# Antibody variants against a DUF1573 domain-containing protein

Target, a DUF1573 domain-containing protein from Bacteroidales: MKKQIILLVTLLLTLSLNAGSGKAKITFDSPRYDFGYIQESKGNVTHAFEFTNSGNAPLIIIDTRSTCGCTASHFTKEPIAPKGKGKIVVNFNPEGRPGTFRKEVKVYTNASKAAVKLIIEGVVVPKKQ

Starting antibody Fv, numbered sequentially along each chain: VH: QVQLQESGPGLVKPSETLSLTCTVSGFSPSDDNVHWVRQAPGKGLEWLGVIILSVYTEYNTPFTSRLTISVDTSKNQFSLKLSSVTAADTAVYYCARARLIEKDHWGQGTLVTVSS VL: EIVLTQSPDFQSVTPKEKVTITCRASQSVSELLHWYQQKPDQSPKLLIKHADELESGIPSRFSGSGSGTDFTLTINSLEAEDAATYYCQQILQIQFTFGQGTKLEIK

Here is the predicted structure of the unmutated complex.
Amino acid sequence: MKKQIILLVTLLLTLSLNAGSGKAKITFDSPRYDFGYIQESKGNVTHAFEFTNSGNAPLIIIDTRSTCGCTASHFTKEPIAPKGKGKIVVNFNPEGRPGTFRKEVKVYTNASKAAVKLIIEGVVVPKKQ
Amino acid sequence: QVQLQESGPGLVKPSETLSLTCTVSGFSPSDDNVHWVRQAPGKGLEWLGVIILSVYTEYNTPFTSRLTISVDTSKNQFSLKLSSVTAADTAVYYCARARLIEKDHWGQGTLVTVSS
Amino acid sequence: EIVLTQSPDFQSVTPKEKVTITCRASQSVSELLHWYQQKPDQSPKLLIKHADELESGIPSRFSGSGSGTDFTLTINSLEAEDAATYYCQQILQIQFTFGQGTKLEIK
């Protein structure tokens, strides 16, 4: 673990205690994205889910999880100040997955105990034989 | 919007080739899809095939030897050709554009009768 | 490859009654199933997408349910204008398949 991450978590904990009733809140522009028709042969597709900290305390993205190895994500690592923006970038690998897909990415934050669900969907057009 | 319109001869003789055109607007053929579906009088819907992204075609198995679906992207026209027709090929033929989230769009259908 | 079997094939119905139509898939399609209504001499009209999502402009007396292999279309208070043939369609595979249809007629 890097000292910078430990320092940031410690600072955020002290800010929350000092702020009293302040709460982070994550609001996505759109939590669902349709890739349309994508060709299996043309490699991975990517979408950025943009969000705003619509609360009044710093927002931290703790982790993102998907049940499929075909879906990978990365996210803004720094705390997001109130009214600040960030993104969750989701990458989907269509190889070996012809047909319709609908995949969920769970986003864990300090704003609530419940994860926020993001959905990507589309149709993978098979390789020609 | 999206609009699709089928056209072609209403009467085709047995053993000849049925040829239909689907003229589209409101979407780009190279970025989208068109399905062909038919319905014999008093019968259910039968999926014939699809062309996707102007490059990928898939046909319903019983039709693979007789059916060709193609597109002319410069004219916004899709074509269906069904060879060696019999009376069993008498039906209303539809073209349709379907997307997962967006509303379906169907043509009005065109009746093709196979008769001497 | 995926076969959809509807039940019943035909039903005579009385206005204001509840009507239930079923669709069974030969293998799981998750929630990737649509319901269509077709009136005589008209193109099919999408009613419900993804098993339970009511299409814009469709009356709320229509509802859908199910996931996997067993799906249901419900009309909660039948109206005379609902006399039509109803089809289920799977969209999991690029090769679409339709159920054989369920015809509803008014007594």

All structures and binding effects described here are computed predictions, not experimental results.

## Heavy N33G

Problem: Heavy N33, in CDR-H1, lies against target Y37 and hydrogen-bonds to it. What happens when glycine removes the side chain?

Solution: The modelled interaction gets stronger, and this design becomes the running best. Heavy G33 only grazes target Y37, while heavy R99 gains a salt bridge to target D34. The extra room may let the interface settle more favorably.

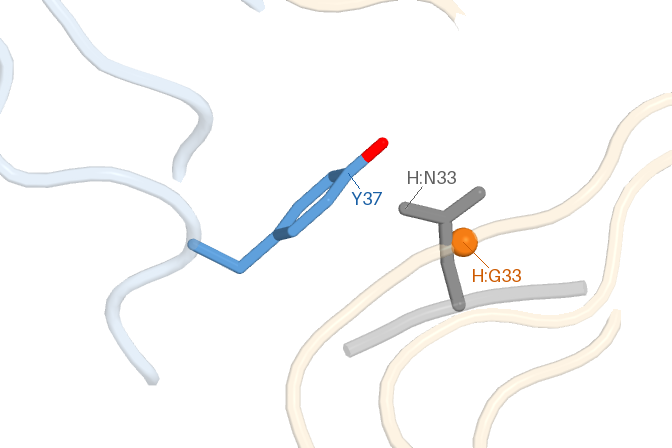
Heavy N33G beside target Y37, with the old residue gray, the new one orange and the target blue. The close-ups each come from a single predicted structure, whose polar contacts are dashed; the discussion ignores those that don't recur across predictions.

## Heavy G33A/S54G

Problem: Heavy G33 scarcely reaches target Y37, and heavy S54, in CDR-H2, has no lasting target contact. How do alanine and glycine fare in their respective places?

Solution: The pair is predicted to be tolerated, leaving the running best unchanged. Heavy A33 rests against target Y37, and heavy G54 makes no consistent contact. A methyl group apparently fits beside the ring.

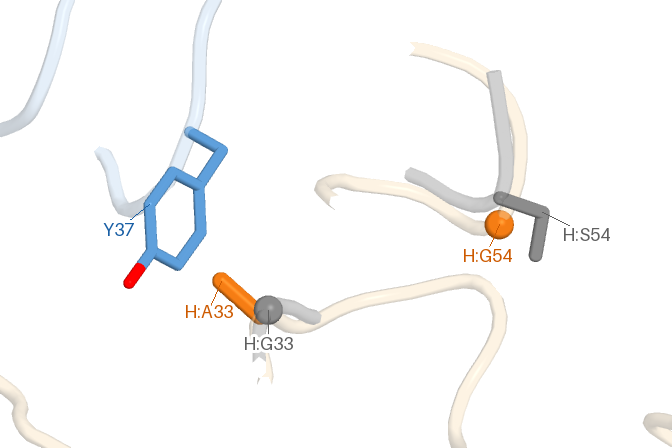
Heavy G33A/S54G, shown with target Y37.

## Heavy H35S/I101W

Problem: Heavy H35, in CDR-H1, has no stable target contact, while heavy I101, in CDR-H3, touches target D34 and E121. What if the first shrinks to serine and the second grows to tryptophan?

Solution: Predicted binding stays about the same, and neither mutation is kept. Heavy S35 remains unengaged. Heavy W101 hydrogen-bonds to target D34 and also covers G36, E121, G122 and V123, yet this broader coverage gives the pair no net benefit.

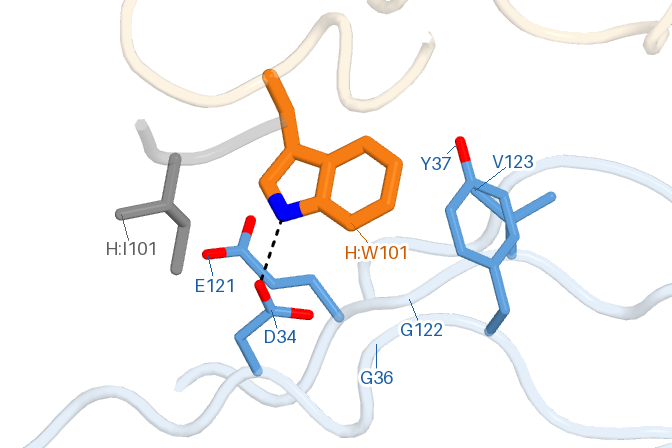
Heavy I101W with target D34, G36, Y37 and E121 to V123, the old binder overlaid on the new pose.

## Heavy D32K

Problem: Heavy D32, in CDR-H1, just brushes target Y37. What does reversing its charge with lysine do?

Solution: The mutation is predicted to be severely damaging and is dropped. No reliable bound arrangement emerges, so contacts cannot explain the loss. The positive charge or longer side chain may disturb the loop.

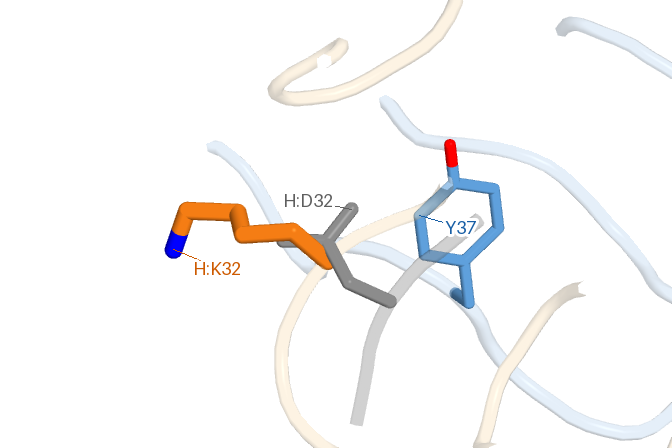
Heavy D32K near target Y37.

## Heavy G33L/H35R

Problem: Heavy G33 hardly meets target Y37, and heavy H35 has no persistent partner on the target. What follows from placing leucine and arginine at these positions?

Solution: The modelled interaction gets much weaker, so the running best stands. Heavy L33 contacts target Y37, heavy R35 finds no regular target partner, and light I94 loses target V123. Added bulk probably shifts the interface, though either mutation could be responsible.

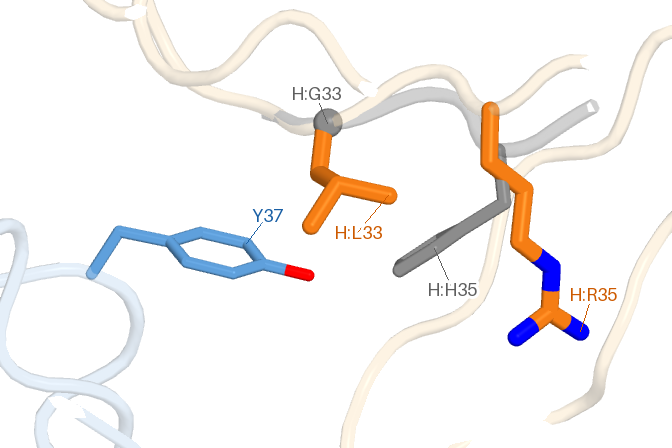
Heavy G33L/H35R, shown with target Y37.

## Heavy I52K

Problem: Heavy I52, in CDR-H2, sits against target Y37. How does a flexible, charged lysine compare?

Solution: Lysine is predicted to destabilize the complex greatly and is not retained. The antibody cannot be placed on the target with confidence. A plausible cause is the cost of partly burying a charge where a hydrophobic side chain meets the aromatic ring.

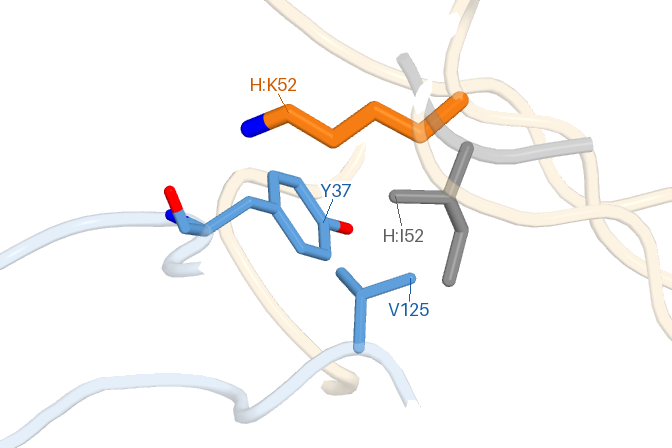
Heavy I52K overlaid on the earlier design's pose, with target Y37 and V125.

## Heavy L100V

Problem: In the running best, heavy L100 of CDR-H3 leans on target T100. What does shortening it to valine do?

Solution: Valine is predicted to be tolerated, and the running best keeps leucine. Heavy V100 touches target T100 and E121, suggesting that a smaller hydrophobic residue can do similar work in this setting.

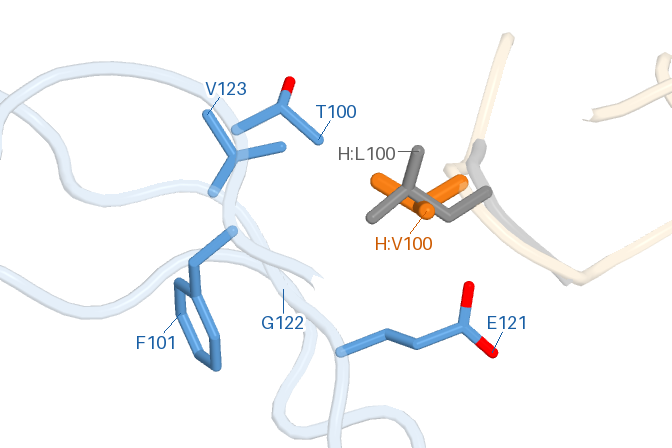
Heavy L100V among target T100, F101 and E121 to V123.

## Heavy Y56E

Problem: Heavy Y56, in CDR-H2, lies over target V125 and P126. What comes of exchanging it for glutamate?

Solution: The modelled interaction gets weaker, so tyrosine stays. Heavy E56 still touches target V125 and adds a hydrogen bond to Q39, but both it and light I94 lose target P126. The polar bond apparently cannot replace an aromatic ring on this nonpolar patch.

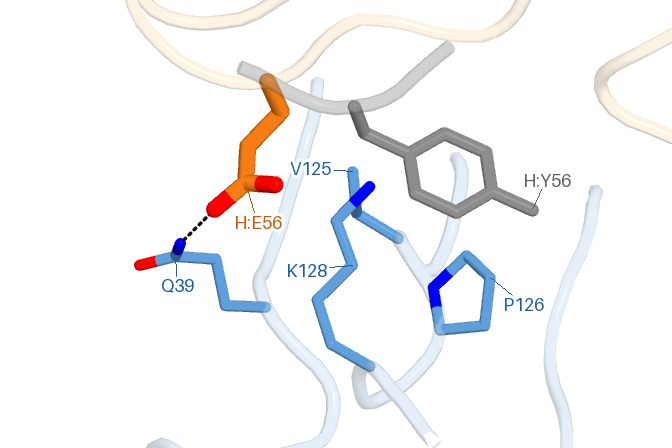
Heavy Y56E with target Q39, V125, P126 and K128.

## Heavy A98F

Problem: Heavy A98, in CDR-H3, makes only glancing contact with target Y37. What is the effect of a much larger phenylalanine?

Solution: The mutation is predicted to be advantageous and joins heavy N33G in the running best. Heavy F98 still scarcely meets target Y37, but heavy I101 now reaches target R32. Direct contact does not explain the gain; the ring may instead support the shape of CDR-H3.

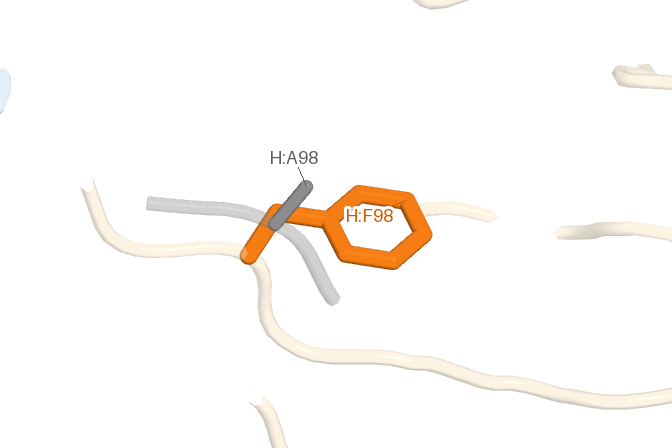
Heavy A98F, with no target residue near enough to be drawn.

## Light F96Q

Problem: Light F96, in CDR-L3, skims target T100. What happens with a polar glutamine here?

Solution: The modelled interaction is essentially unchanged, and the mutation is not carried forward. Light Q96 has no sustained target contact, suggesting that the original light touch contributes little.

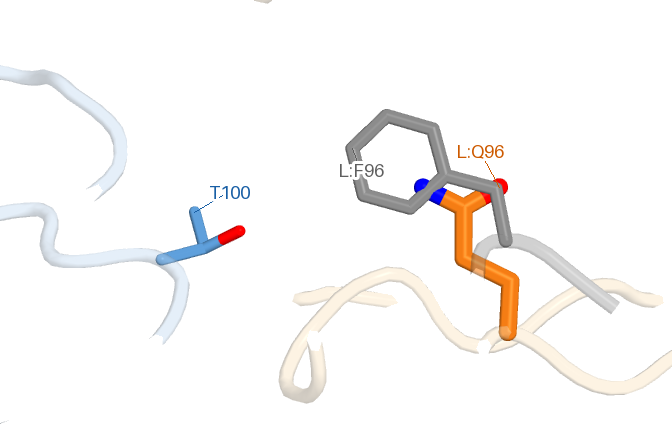
Light F96Q near target T100.

## Heavy G33N/Y56T

Problem: Heavy G33 grazes target Y37, and heavy Y56 covers target V125 and P126. How does the design fare with asparagine restored at the first position and threonine at the second?

Solution: Together they are predicted to be highly damaging, and both are discarded. There is no dependable pose to inspect. Crowding at target Y37 and loss of the aromatic cover would fit the earlier designs, but their shares cannot be separated.

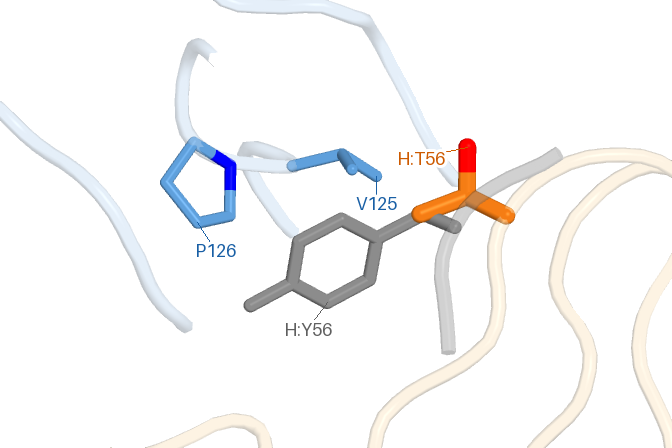
Heavy Y56T with target V125 and P126.

## Heavy L100I

Problem: Heavy L100 now contacts target D34, T100, E121 and G122. Does swapping it for its isomer, isoleucine, matter?

Solution: The swap is predicted to destabilize the complex, so leucine remains. Heavy I100 keeps target T100 and E121 and adds V123, but lacks D34 and G122. Valine also branches next to the backbone and is tolerated in the earlier design, so branching alone is an unlikely cause. The exact shape, or the presence of heavy F98, may matter.

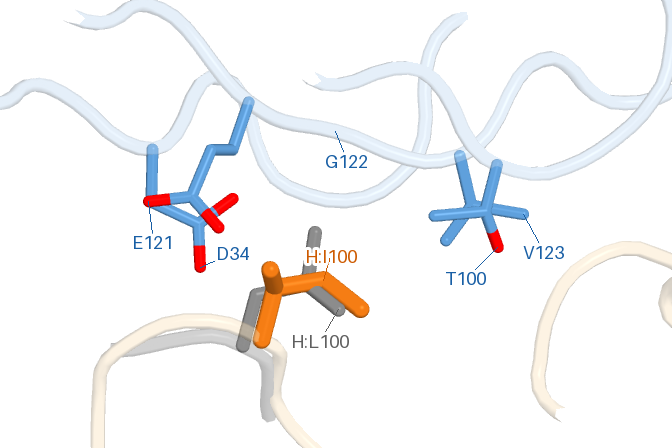
Heavy L100I among target D34, T100 and E121 to V123.

## Heavy I52F

Problem: Heavy I52 presents an aliphatic surface to target Y37. What does an aromatic phenylalanine do there?

Solution: The modelled interaction gets far weaker, and isoleucine is kept. Heavy F52 touches target Y37 and V125. Heavy D32 also meets target Y37, heavy F98 forms a backbone hydrogen bond to it, and heavy L53 reaches target V125, while light I94 loses target V123. Despite the added contacts, the larger ring may force a poorer overall fit.

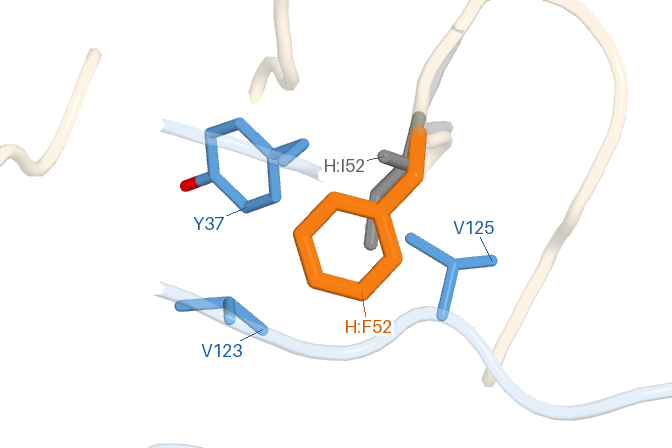
Heavy I52F with target Y37, V123 and V125.

## Heavy V55E/light L92K

Problem: Heavy V55, in CDR-H2, brushes target K128, while light L92, in CDR-L3, shares a backbone-to-backbone hydrogen bond with target T100. What if they become glutamate and lysine, respectively?

Solution: The pair is predicted to stabilize the complex, and both enter the running best. Heavy E55 hydrogen-bonds to target Q39, light K92 preserves the backbone bond, and heavy I52 gains target V125. The new polar contact may help, as may charges at sites that are probably partly exposed, but neither mutation is tested alone.

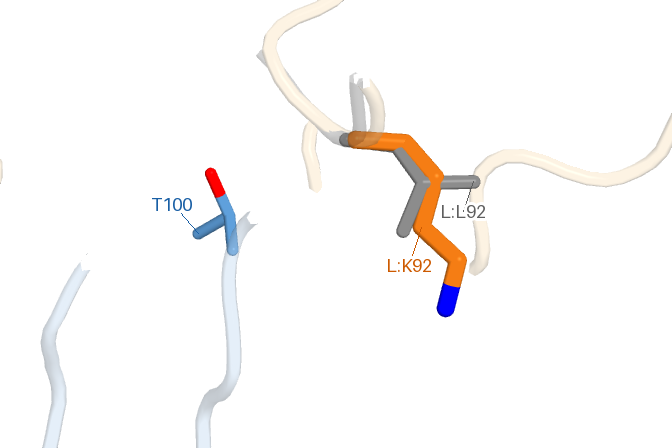
Light L92K beside target T100.

## Heavy I101S

Problem: Heavy I101 now lies along target R32, Y33 and D34. How does a small, polar serine compare?

Solution: Serine is predicted to be tolerated, and the running best keeps isoleucine. Heavy S101 touches and hydrogen-bonds to target D34. Heavy L100 loses that aspartate, and light H50 loses its hydrogen bond to target E121. The new bond may offset these losses.

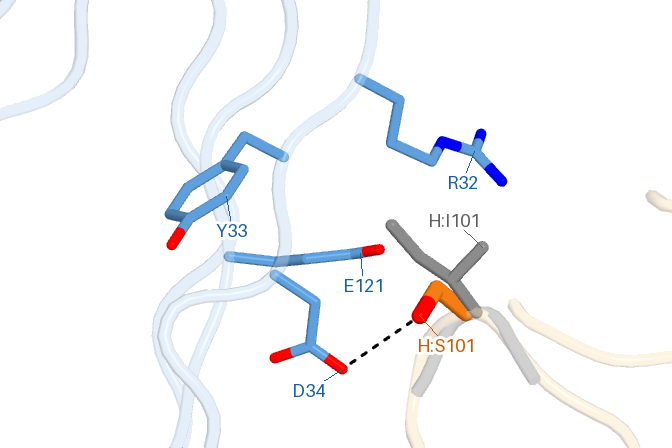
Heavy I101S with target R32, Y33, D34 and E121.

## Heavy N33G/V55E/A98F with light L92K

The overall best design carries these four mutations. Its modelled interaction is much stronger than that of the start, and its interface is predicted with moderate confidence.

Final sequence: VH: QVQLQESGPGLVKPSETLSLTCTVSGFSPSDDGVHWVRQAPGKGLEWLGVIILSEYTEYNTPFTSRLTISVDTSKNQFSLKLSSVTAADTAVYYCARFRLIEKDHWGQGTLVTVSS VL: EIVLTQSPDFQSVTPKEKVTITCRASQSVSELLHWYQQKPDQSPKLLIKHADELESGIPSRFSGSGSGTDFTLTINSLEAEDAATYYCQQIKQIQFTFGQGTKLEIK

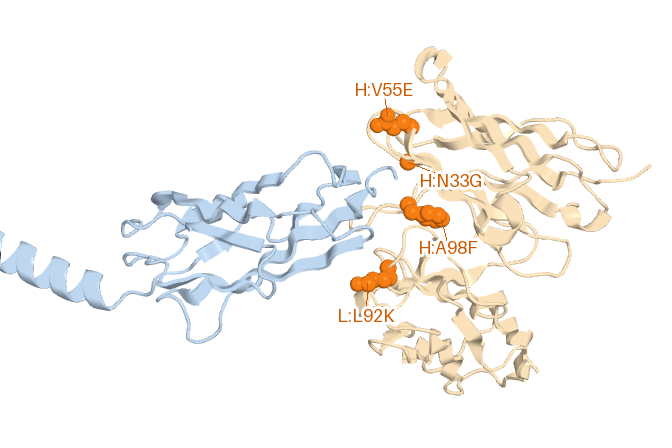
The whole final complex, with the target pale blue, the binder pale orange and side chains that differ from the start as orange spheres.

## What this target wants from a binder

Around target Y37, the predictions favor glycine or alanine at heavy 33 and isoleucine at heavy 52. Heavy H35 hydrogen-bonds to that tyrosine in the final model. They also favor aromatic heavy Y56 over target V125 and P126, with light I94 on V123 and P126.

In CDR-H3, the preferred residues are phenylalanine at heavy 98, probably for indirect reasons, and leucine at heavy 100, where valine is tolerated in an earlier background. Heavy 101 accepts widely differing sizes. Outside that loop, heavy E55 and light K92 are favored as a pair.

Light I91 and K92 make backbone hydrogen bonds to target T100. Modelled salt bridges join heavy R99 to target D34, light E31 to target R102, and light E53 to target R32 and R102, although no mutation tests these charges directly.

The predictions argue against lysine at heavy 32 or 52, phenylalanine at heavy 52, glutamate at heavy 56, isoleucine at heavy 100, and the heavy pairs G33L/H35R and G33N/Y56T. Overall, they favor room for target Y37 and well-fitted nonpolar surfaces over simply adding contacts.